Student: The target is a bacterial NAD(P)H dehydrogenase: MKTTVIYAHPWDGSYNRAILDKTIEKLKMRNKLYQIIDLNKDNFNPALSKKDLSLFSRGETTDEKVHKYQRMLDESDEIVFIFPIWWFDTPAILKGFIDKVMLKGFAYHEKEASLEGLLTHIKNTIVITTSEVPTSFISNSIGETFINLTLKSIGLKNIEWLNCEFTTSSEDSHRLAFLDKVGATLHAAQ

The starting binder is: MKRRLANLTAEELIAVLRTGKIVSATIGDEEMTPETAEKLKEPRYVYIFFKTDEALEYFQRRKKAQ

Everything said here about structures and binding outcomes is predicted by computation, not measured.

How does the binder fare with glutamine in place of Arg44 and valine in place of Tyr45?

Tutor: It ranks far worse than the start, our incumbent. On the binder's third strand, Arg44 forms a salt bridge with target Asp21 and a hydrogen bond to the backbone of Asp12, while Tyr45 rests against target Ser14, Tyr15, Ala18 and Arg175. The variant has no reliable placement, perhaps from losing the charge, the ring or both.

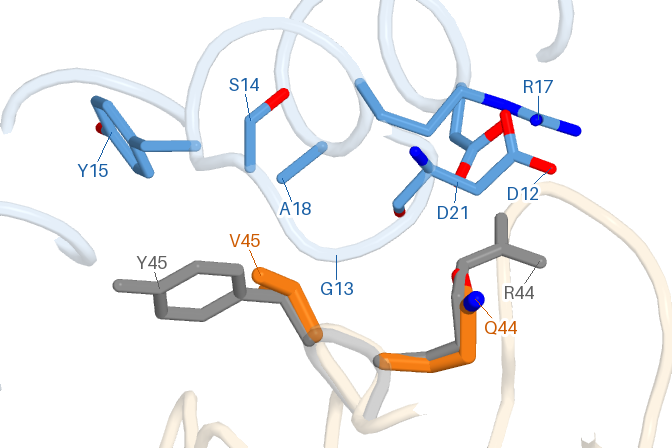
Glutamine in place of Arg44 and valine in place of Tyr45, overlaid on the incumbent's pose, with old side chains gray, new ones orange and target residues, including Tyr15 and Asp21, blue. Here and below, any dashes link polar atoms that lie close in one sampled model; the text goes by what most predictions agree on, which may be fewer bonds.

Student: What about serine in place of Asp29 and phenylalanine in place of Tyr45?

Tutor: That also ranks far worse. Binder Asp29, in a loop, lies against target Glu25 and pairs with the charge of Lys28. Serine gives up that salt bridge, and phenylalanine keeps the ring at 45 but drops its hydroxyl. Either loss could explain why the binder's position becomes uncertain.

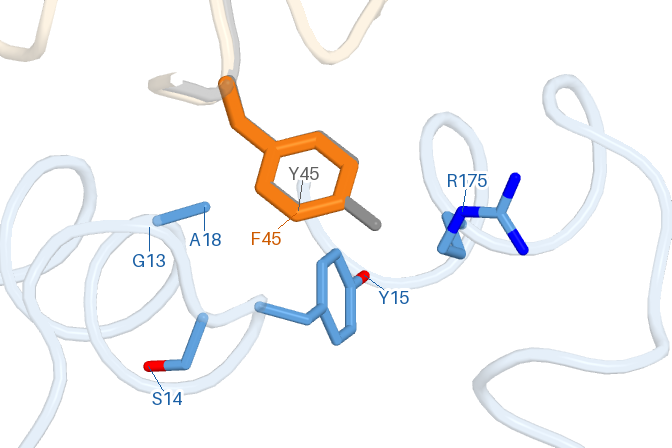
Phenylalanine in place of Tyr45, near target Ser14, Tyr15, Ala18 and Arg175.

Student: And asparagine in place of Glu42, with valine in place of Arg44?

Tutor: Far worse, with no dependable docking. The binder's loop residue Glu42 hydrogen-bonds to target Trp11, though it sits near the like-charged Asp12. Valine cannot reproduce Arg44's salt bridge, a plausible cost, but the two swaps are not separated.

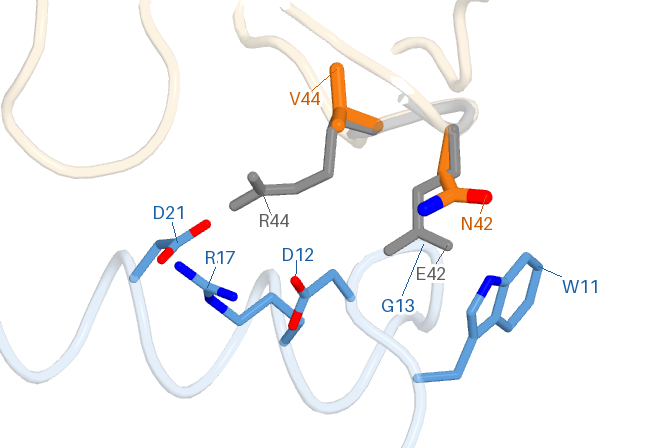
Asparagine in place of Glu42 and valine in place of Arg44, overlaid on the incumbent's pose near target Trp11, Asp12 and Asp21.

Student: Suppose we have phenylalanine in place of Leu5 and valine in place of Pro43.

Tutor: The ranking is much worse. Leu5, on the binder's first strand, nestles against target Arg175, Leu176 and Leu179, while Pro43 only grazes target Asp12 and Gly13. No convincing complex emerges; the ring may crowd that helical patch, or losing proline may loosen the binder's loop.

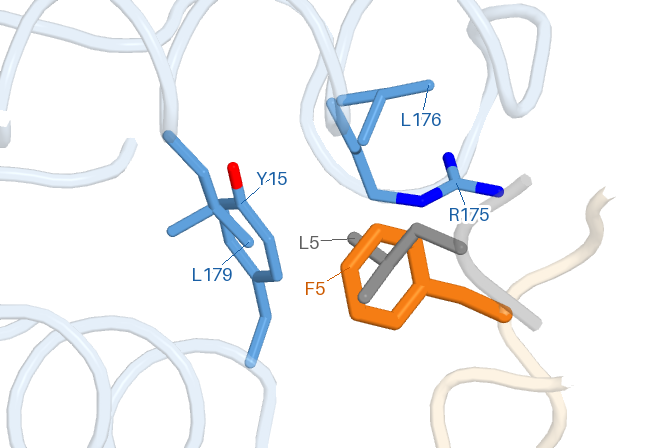
Phenylalanine in place of Leu5, near target Arg175, Leu176 and Leu179.

Student: What does serine in place of Tyr45 do alone?

Tutor: It ranks far worse, and the binder has no settled position. Serine is probably too small to cover the target surface between Tyr15, Ala18 and Arg175, so this tyrosine appears important in its own right.

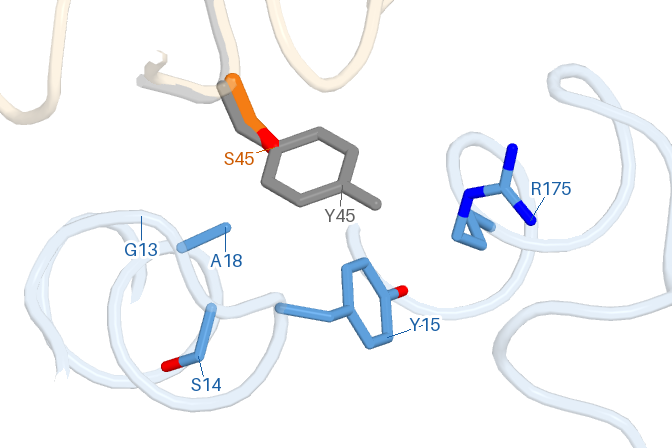
Serine in place of Tyr45, overlaid on the incumbent's pose near target Tyr15, Ala18 and Arg175.

Student: How about isoleucine in place of Tyr47?

Tutor: This variant ranks far better and becomes the incumbent. Tyr47, on the binder's third strand, touches target Leu176 and hydrogen-bonds to Asp180. Isoleucine gives up the bond but keeps the leucine contact. A compact, nonpolar side chain seems to suit this spot better than a long aromatic one with a polar tip.

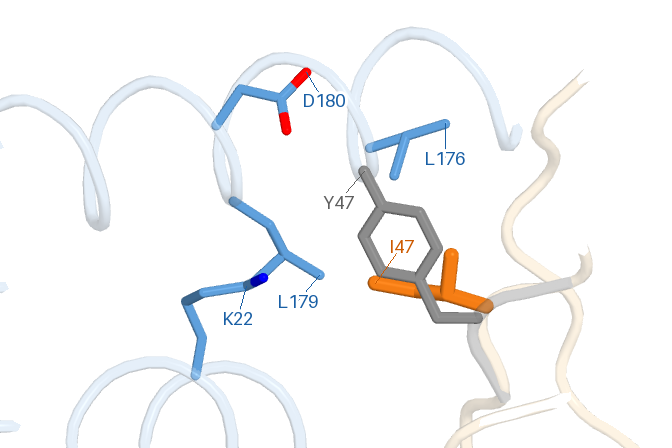
Isoleucine in place of Tyr47, near target Leu176, Leu179 and Asp180.

Student: What follows from valine in place of Arg4 and alanine in place of Leu56?

Tutor: The pair ranks better, and both swaps join Ile47 in the incumbent. Binder position 4, on the first strand, only brushes target Leu176 before and after. Position 56, in the third helix, has no lasting target contact either way. The contacts do not explain the gain.

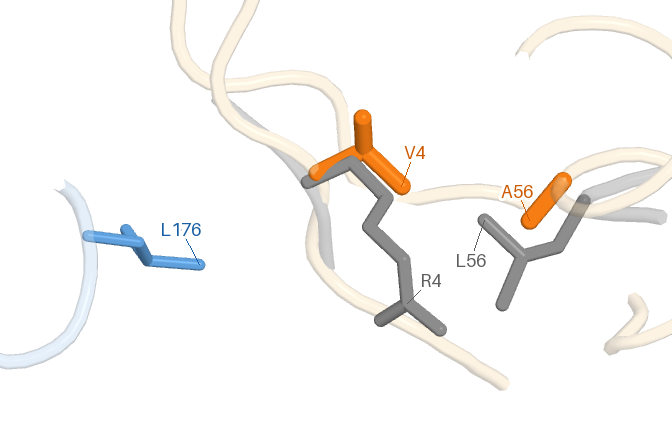
Valine in place of Arg4 and alanine in place of Leu56, with target Leu176.

Student: And arginine in place of Leu5, with proline in place of Arg44?

Tutor: That ranks far worse, and cannot be placed reliably. Arginine brings charge to where the binder meets the target's nonpolar Leu176 and Leu179. Proline removes the salt bridge to target Asp21 and, lacking a backbone amide hydrogen, may disturb the strand.

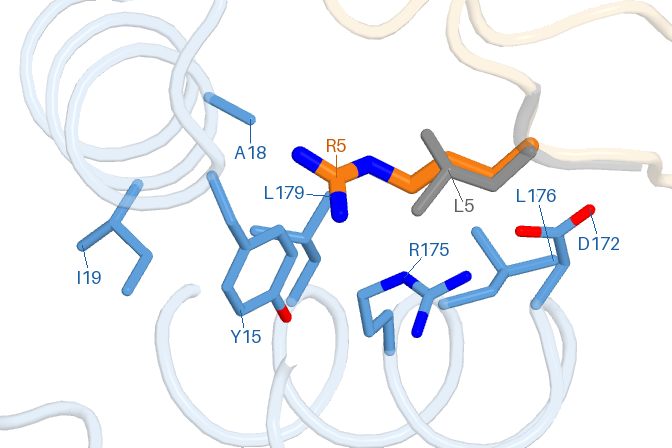
Arginine in place of Leu5, overlaid on the incumbent's pose near target Arg175, Leu176 and Leu179.

Student: What about tyrosine in place of both Arg3 and Leu5?

Tutor: Again the result is far worse. Arg3, on the binder's first strand, leans on target Leu176 and forms a salt bridge with Asp180. Tyrosine cannot supply that charge, and a ring at 5 may fit less well than leucine. With the docking uncertain, neither explanation is established.

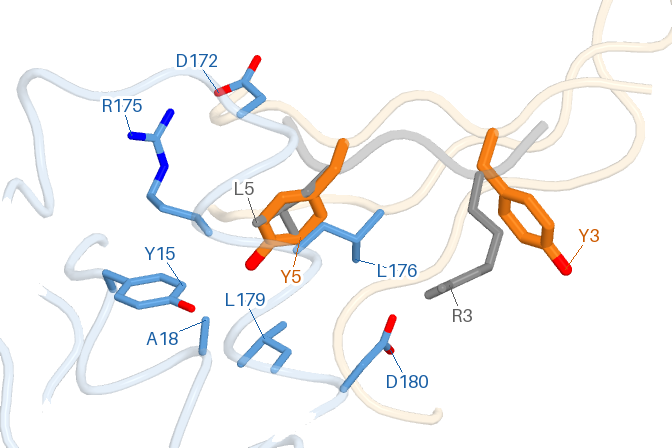
Tyrosine in place of Arg3 and Leu5, near target Leu176, Leu179 and Asp180.

Student: How do aspartate in place of Glu42 and threonine in place of Phe49 fare?

Tutor: Together they rank better, so the incumbent takes both. The shorter Asp42 loses the hydrogen bond to target Trp11 and the packing against Asp12, yet stays near Asp12's negative charge. Binder position 49, on the third strand, has no consistent target contact before or after. Elsewhere, binder Asp29 gains packing against target Lys28, and binder Arg3 comes near the like-charged target Lys22. These mixed changes give no clear reason, and neither swap alone can take credit.

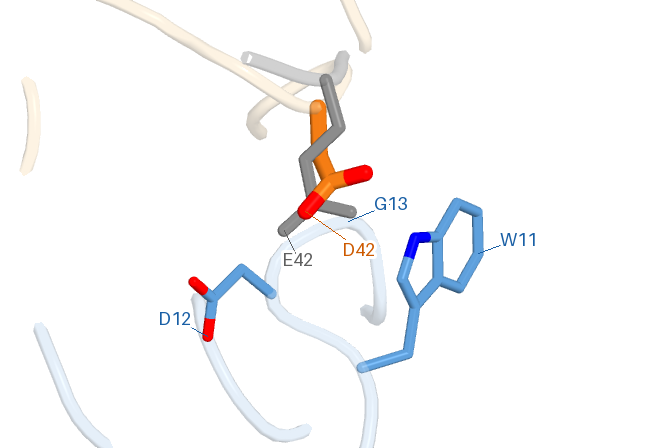
Aspartate in place of Glu42, near target Trp11, Asp12 and Gly13.

Student: What happens with arginine in place of Leu5 and glutamate in place of Arg44?

Tutor: The variant ranks far worse and finds no trustworthy fit. It replaces the binder's nonpolar contact at 5 with a charge, while glutamate at 44 would face the target's acidic Asp12 and Asp21. Both changes could contribute.

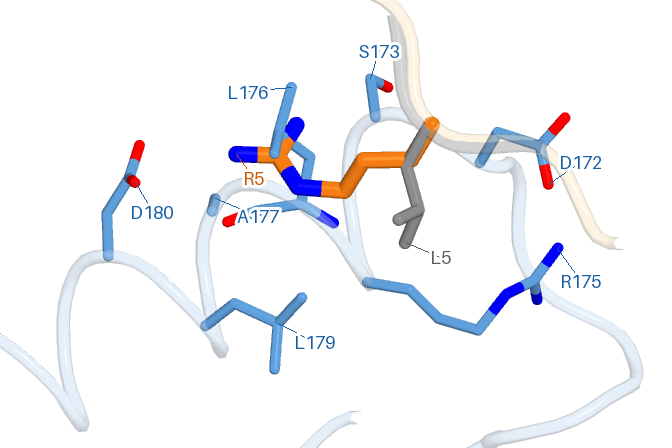
Arginine in place of Leu5, overlaid on the incumbent's pose near target Arg175, Leu176 and Asp180.

Student: And histidine in place of Asp42, with lysine in place of Pro43?

Tutor: This one ranks worse. Histidine lies against target Asp12 and removes the pairing of like charges, while lysine, like proline, only skims the target's loop. That looks harmless, so the contacts leave the decline unexplained.

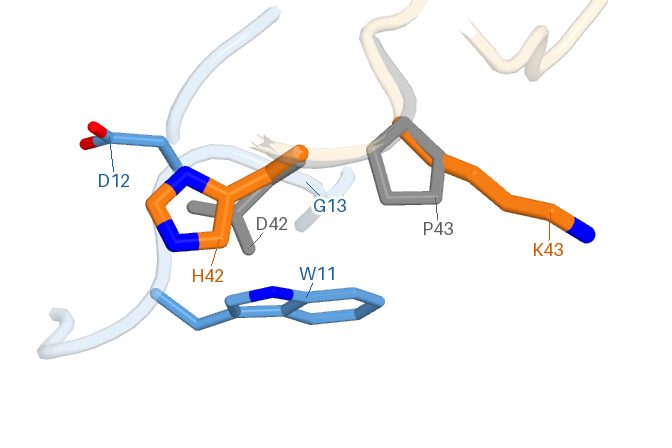
Histidine in place of Asp42 and lysine in place of Pro43, near target Trp11, Asp12 and Gly13.

Student: What about histidine in place of Ala6 and asparagine in place of Gly28?

Tutor: They rank far worse, despite added contacts. Ala6, on the binder's first strand, has no regular target partner, whereas histidine hydrogen-bonds to target Asp172. The loop residue Gly28 hardly reaches target Asp21 and Glu25, whereas asparagine presses against Asp21. Possibly the binder's loop needs a backbone shape that glycine adopts more easily.

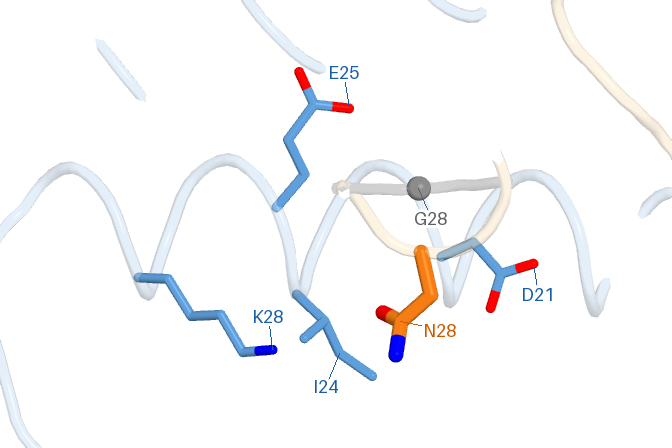
Asparagine in place of Gly28, near target Asp21 and Glu25.

Student: Suppose it is leucine in place of Ala6 and valine in place of Ile47.

Tutor: The ranking is about level, and the incumbent stays. Leucine just grazes target Asp172, and valine keeps the contact with target Leu176, consistent with a compact nonpolar residue sufficing there. Binder Asp42 gains packing against target Asp12, binder Asp29 loses it against target Lys28, and binder Arg3 is no longer close to target Lys22.

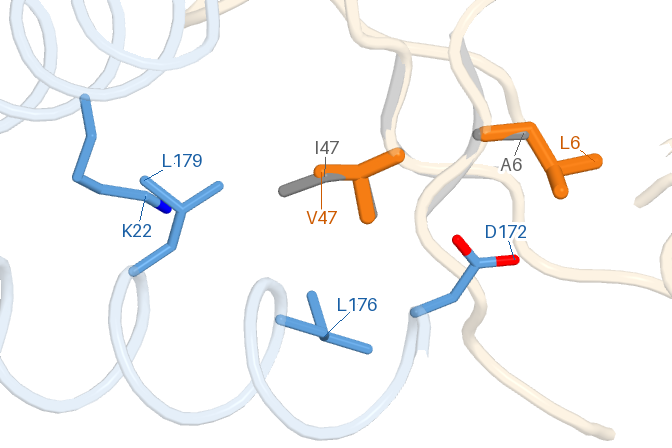
Leucine in place of Ala6 and valine in place of Ile47, near target Asp172 and Leu176.

Student: How about tyrosine in place of Gly28 and leucine in place of Pro43?

Tutor: That combination ranks far worse. Where the old residues made only glancing contact, tyrosine lies along target Asp21, Glu25 and Lys28, hydrogen-bonding to the lysine, and leucine meets target Trp11 and makes a backbone hydrogen bond with Gly13. However, binder Arg44 loses its bond to the backbone of target Asp12. Replacing glycine and proline may reshape the loops at a cost the new contacts cannot repay.

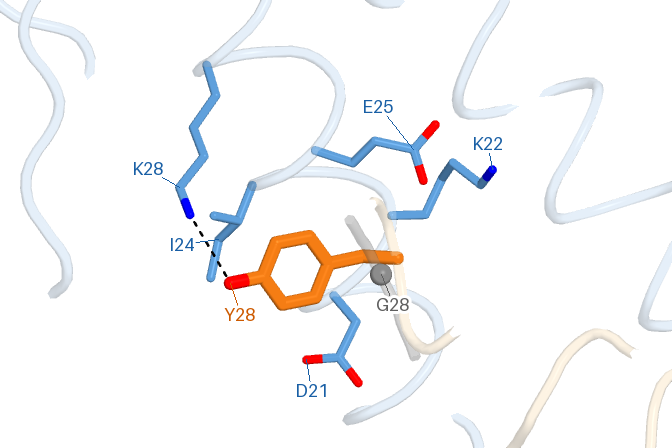
Tyrosine in place of Gly28, near target Asp21, Glu25 and Lys28.

Student: And histidine in place of Asp42 by itself?

Tutor: It ranks worse. Histidine removes the like charge beside target Asp12 but only faintly touches Trp11 and Asp12. The contacts offer no clear cause, though this swap evidently lowers the ranking even with binder Pro43 intact.

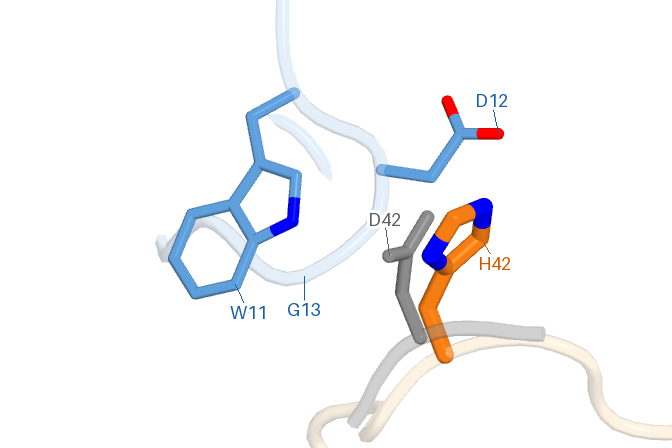
Histidine in place of Asp42, near target Trp11 and Asp12.

Student: What of tryptophan in place of Arg3 and glutamine in place of Ile47?

Tutor: The pair ranks far worse, leaving the binder's position unresolved. Tryptophan cannot form the salt bridge to target Asp180, and glutamine puts a polar group where isoleucine meets target Leu176. Either could be responsible.

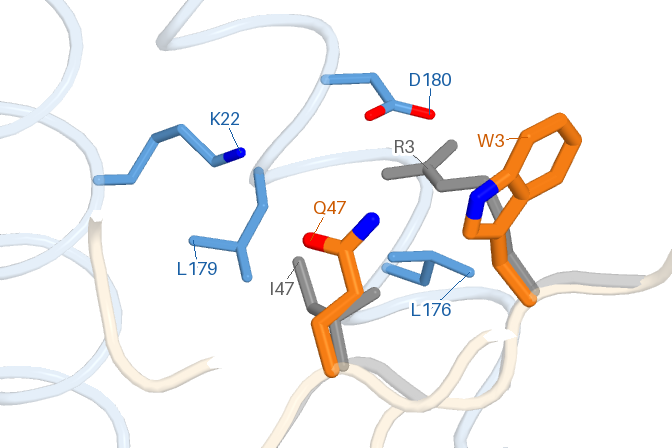
Tryptophan in place of Arg3 and glutamine in place of Ile47, near target Leu176 and Asp180.

Student: Which design ranks best overall?

Tutor: The incumbent with Val4, Asp42, Ile47, Thr49 and Ala56, which ranks far better than the start and has a confidently predicted interface: MKRVLANLTAEELIAVLRTGKIVSATIGDEEMTPETAEKLKDPRYVIITFKTDEAAEYFQRRKKAQ

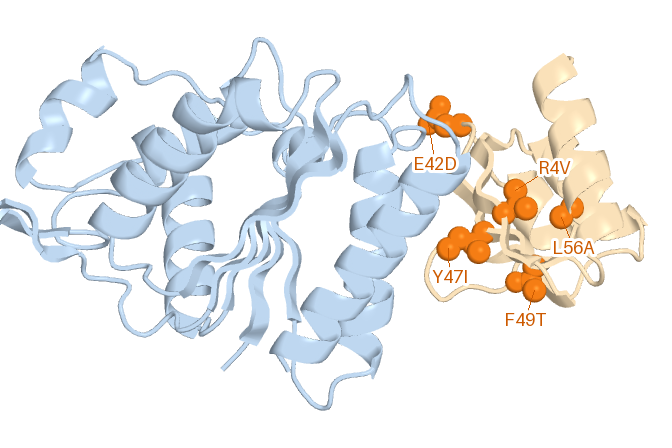
The whole final complex, with the target pale blue, the binder pale orange and side chains that differ from the start as orange spheres.

Student: So what does this target want from a binder?

Tutor: The predictions favor aliphatic side chains against the target's Leu176 patch: leucine at binder position 5, and isoleucine, or perhaps valine, at 47. They also favor tyrosine at 45, covering target Tyr15, Ala18 and Arg175. Positions 45 and 47 have the support of single swaps, while the case for Leu5 rests on pairs.

Around that center, the best design matches charges: binder Arg3 with target Asp180, Arg44 with Asp21, Asp29 with Lys28, and Lys64 with Glu171. Binder Asn7 and Arg44 also hydrogen-bond to the target's backbone at Gly13 and Asp12, respectively.

On the binder, the predictions argue against serine at 45, tyrosine at 47 and histidine at 42. Less directly, they disfavor rings or charge at 5, losing either interface arginine, and replacing Gly28 or Pro43, even when the replacements touch more of the target.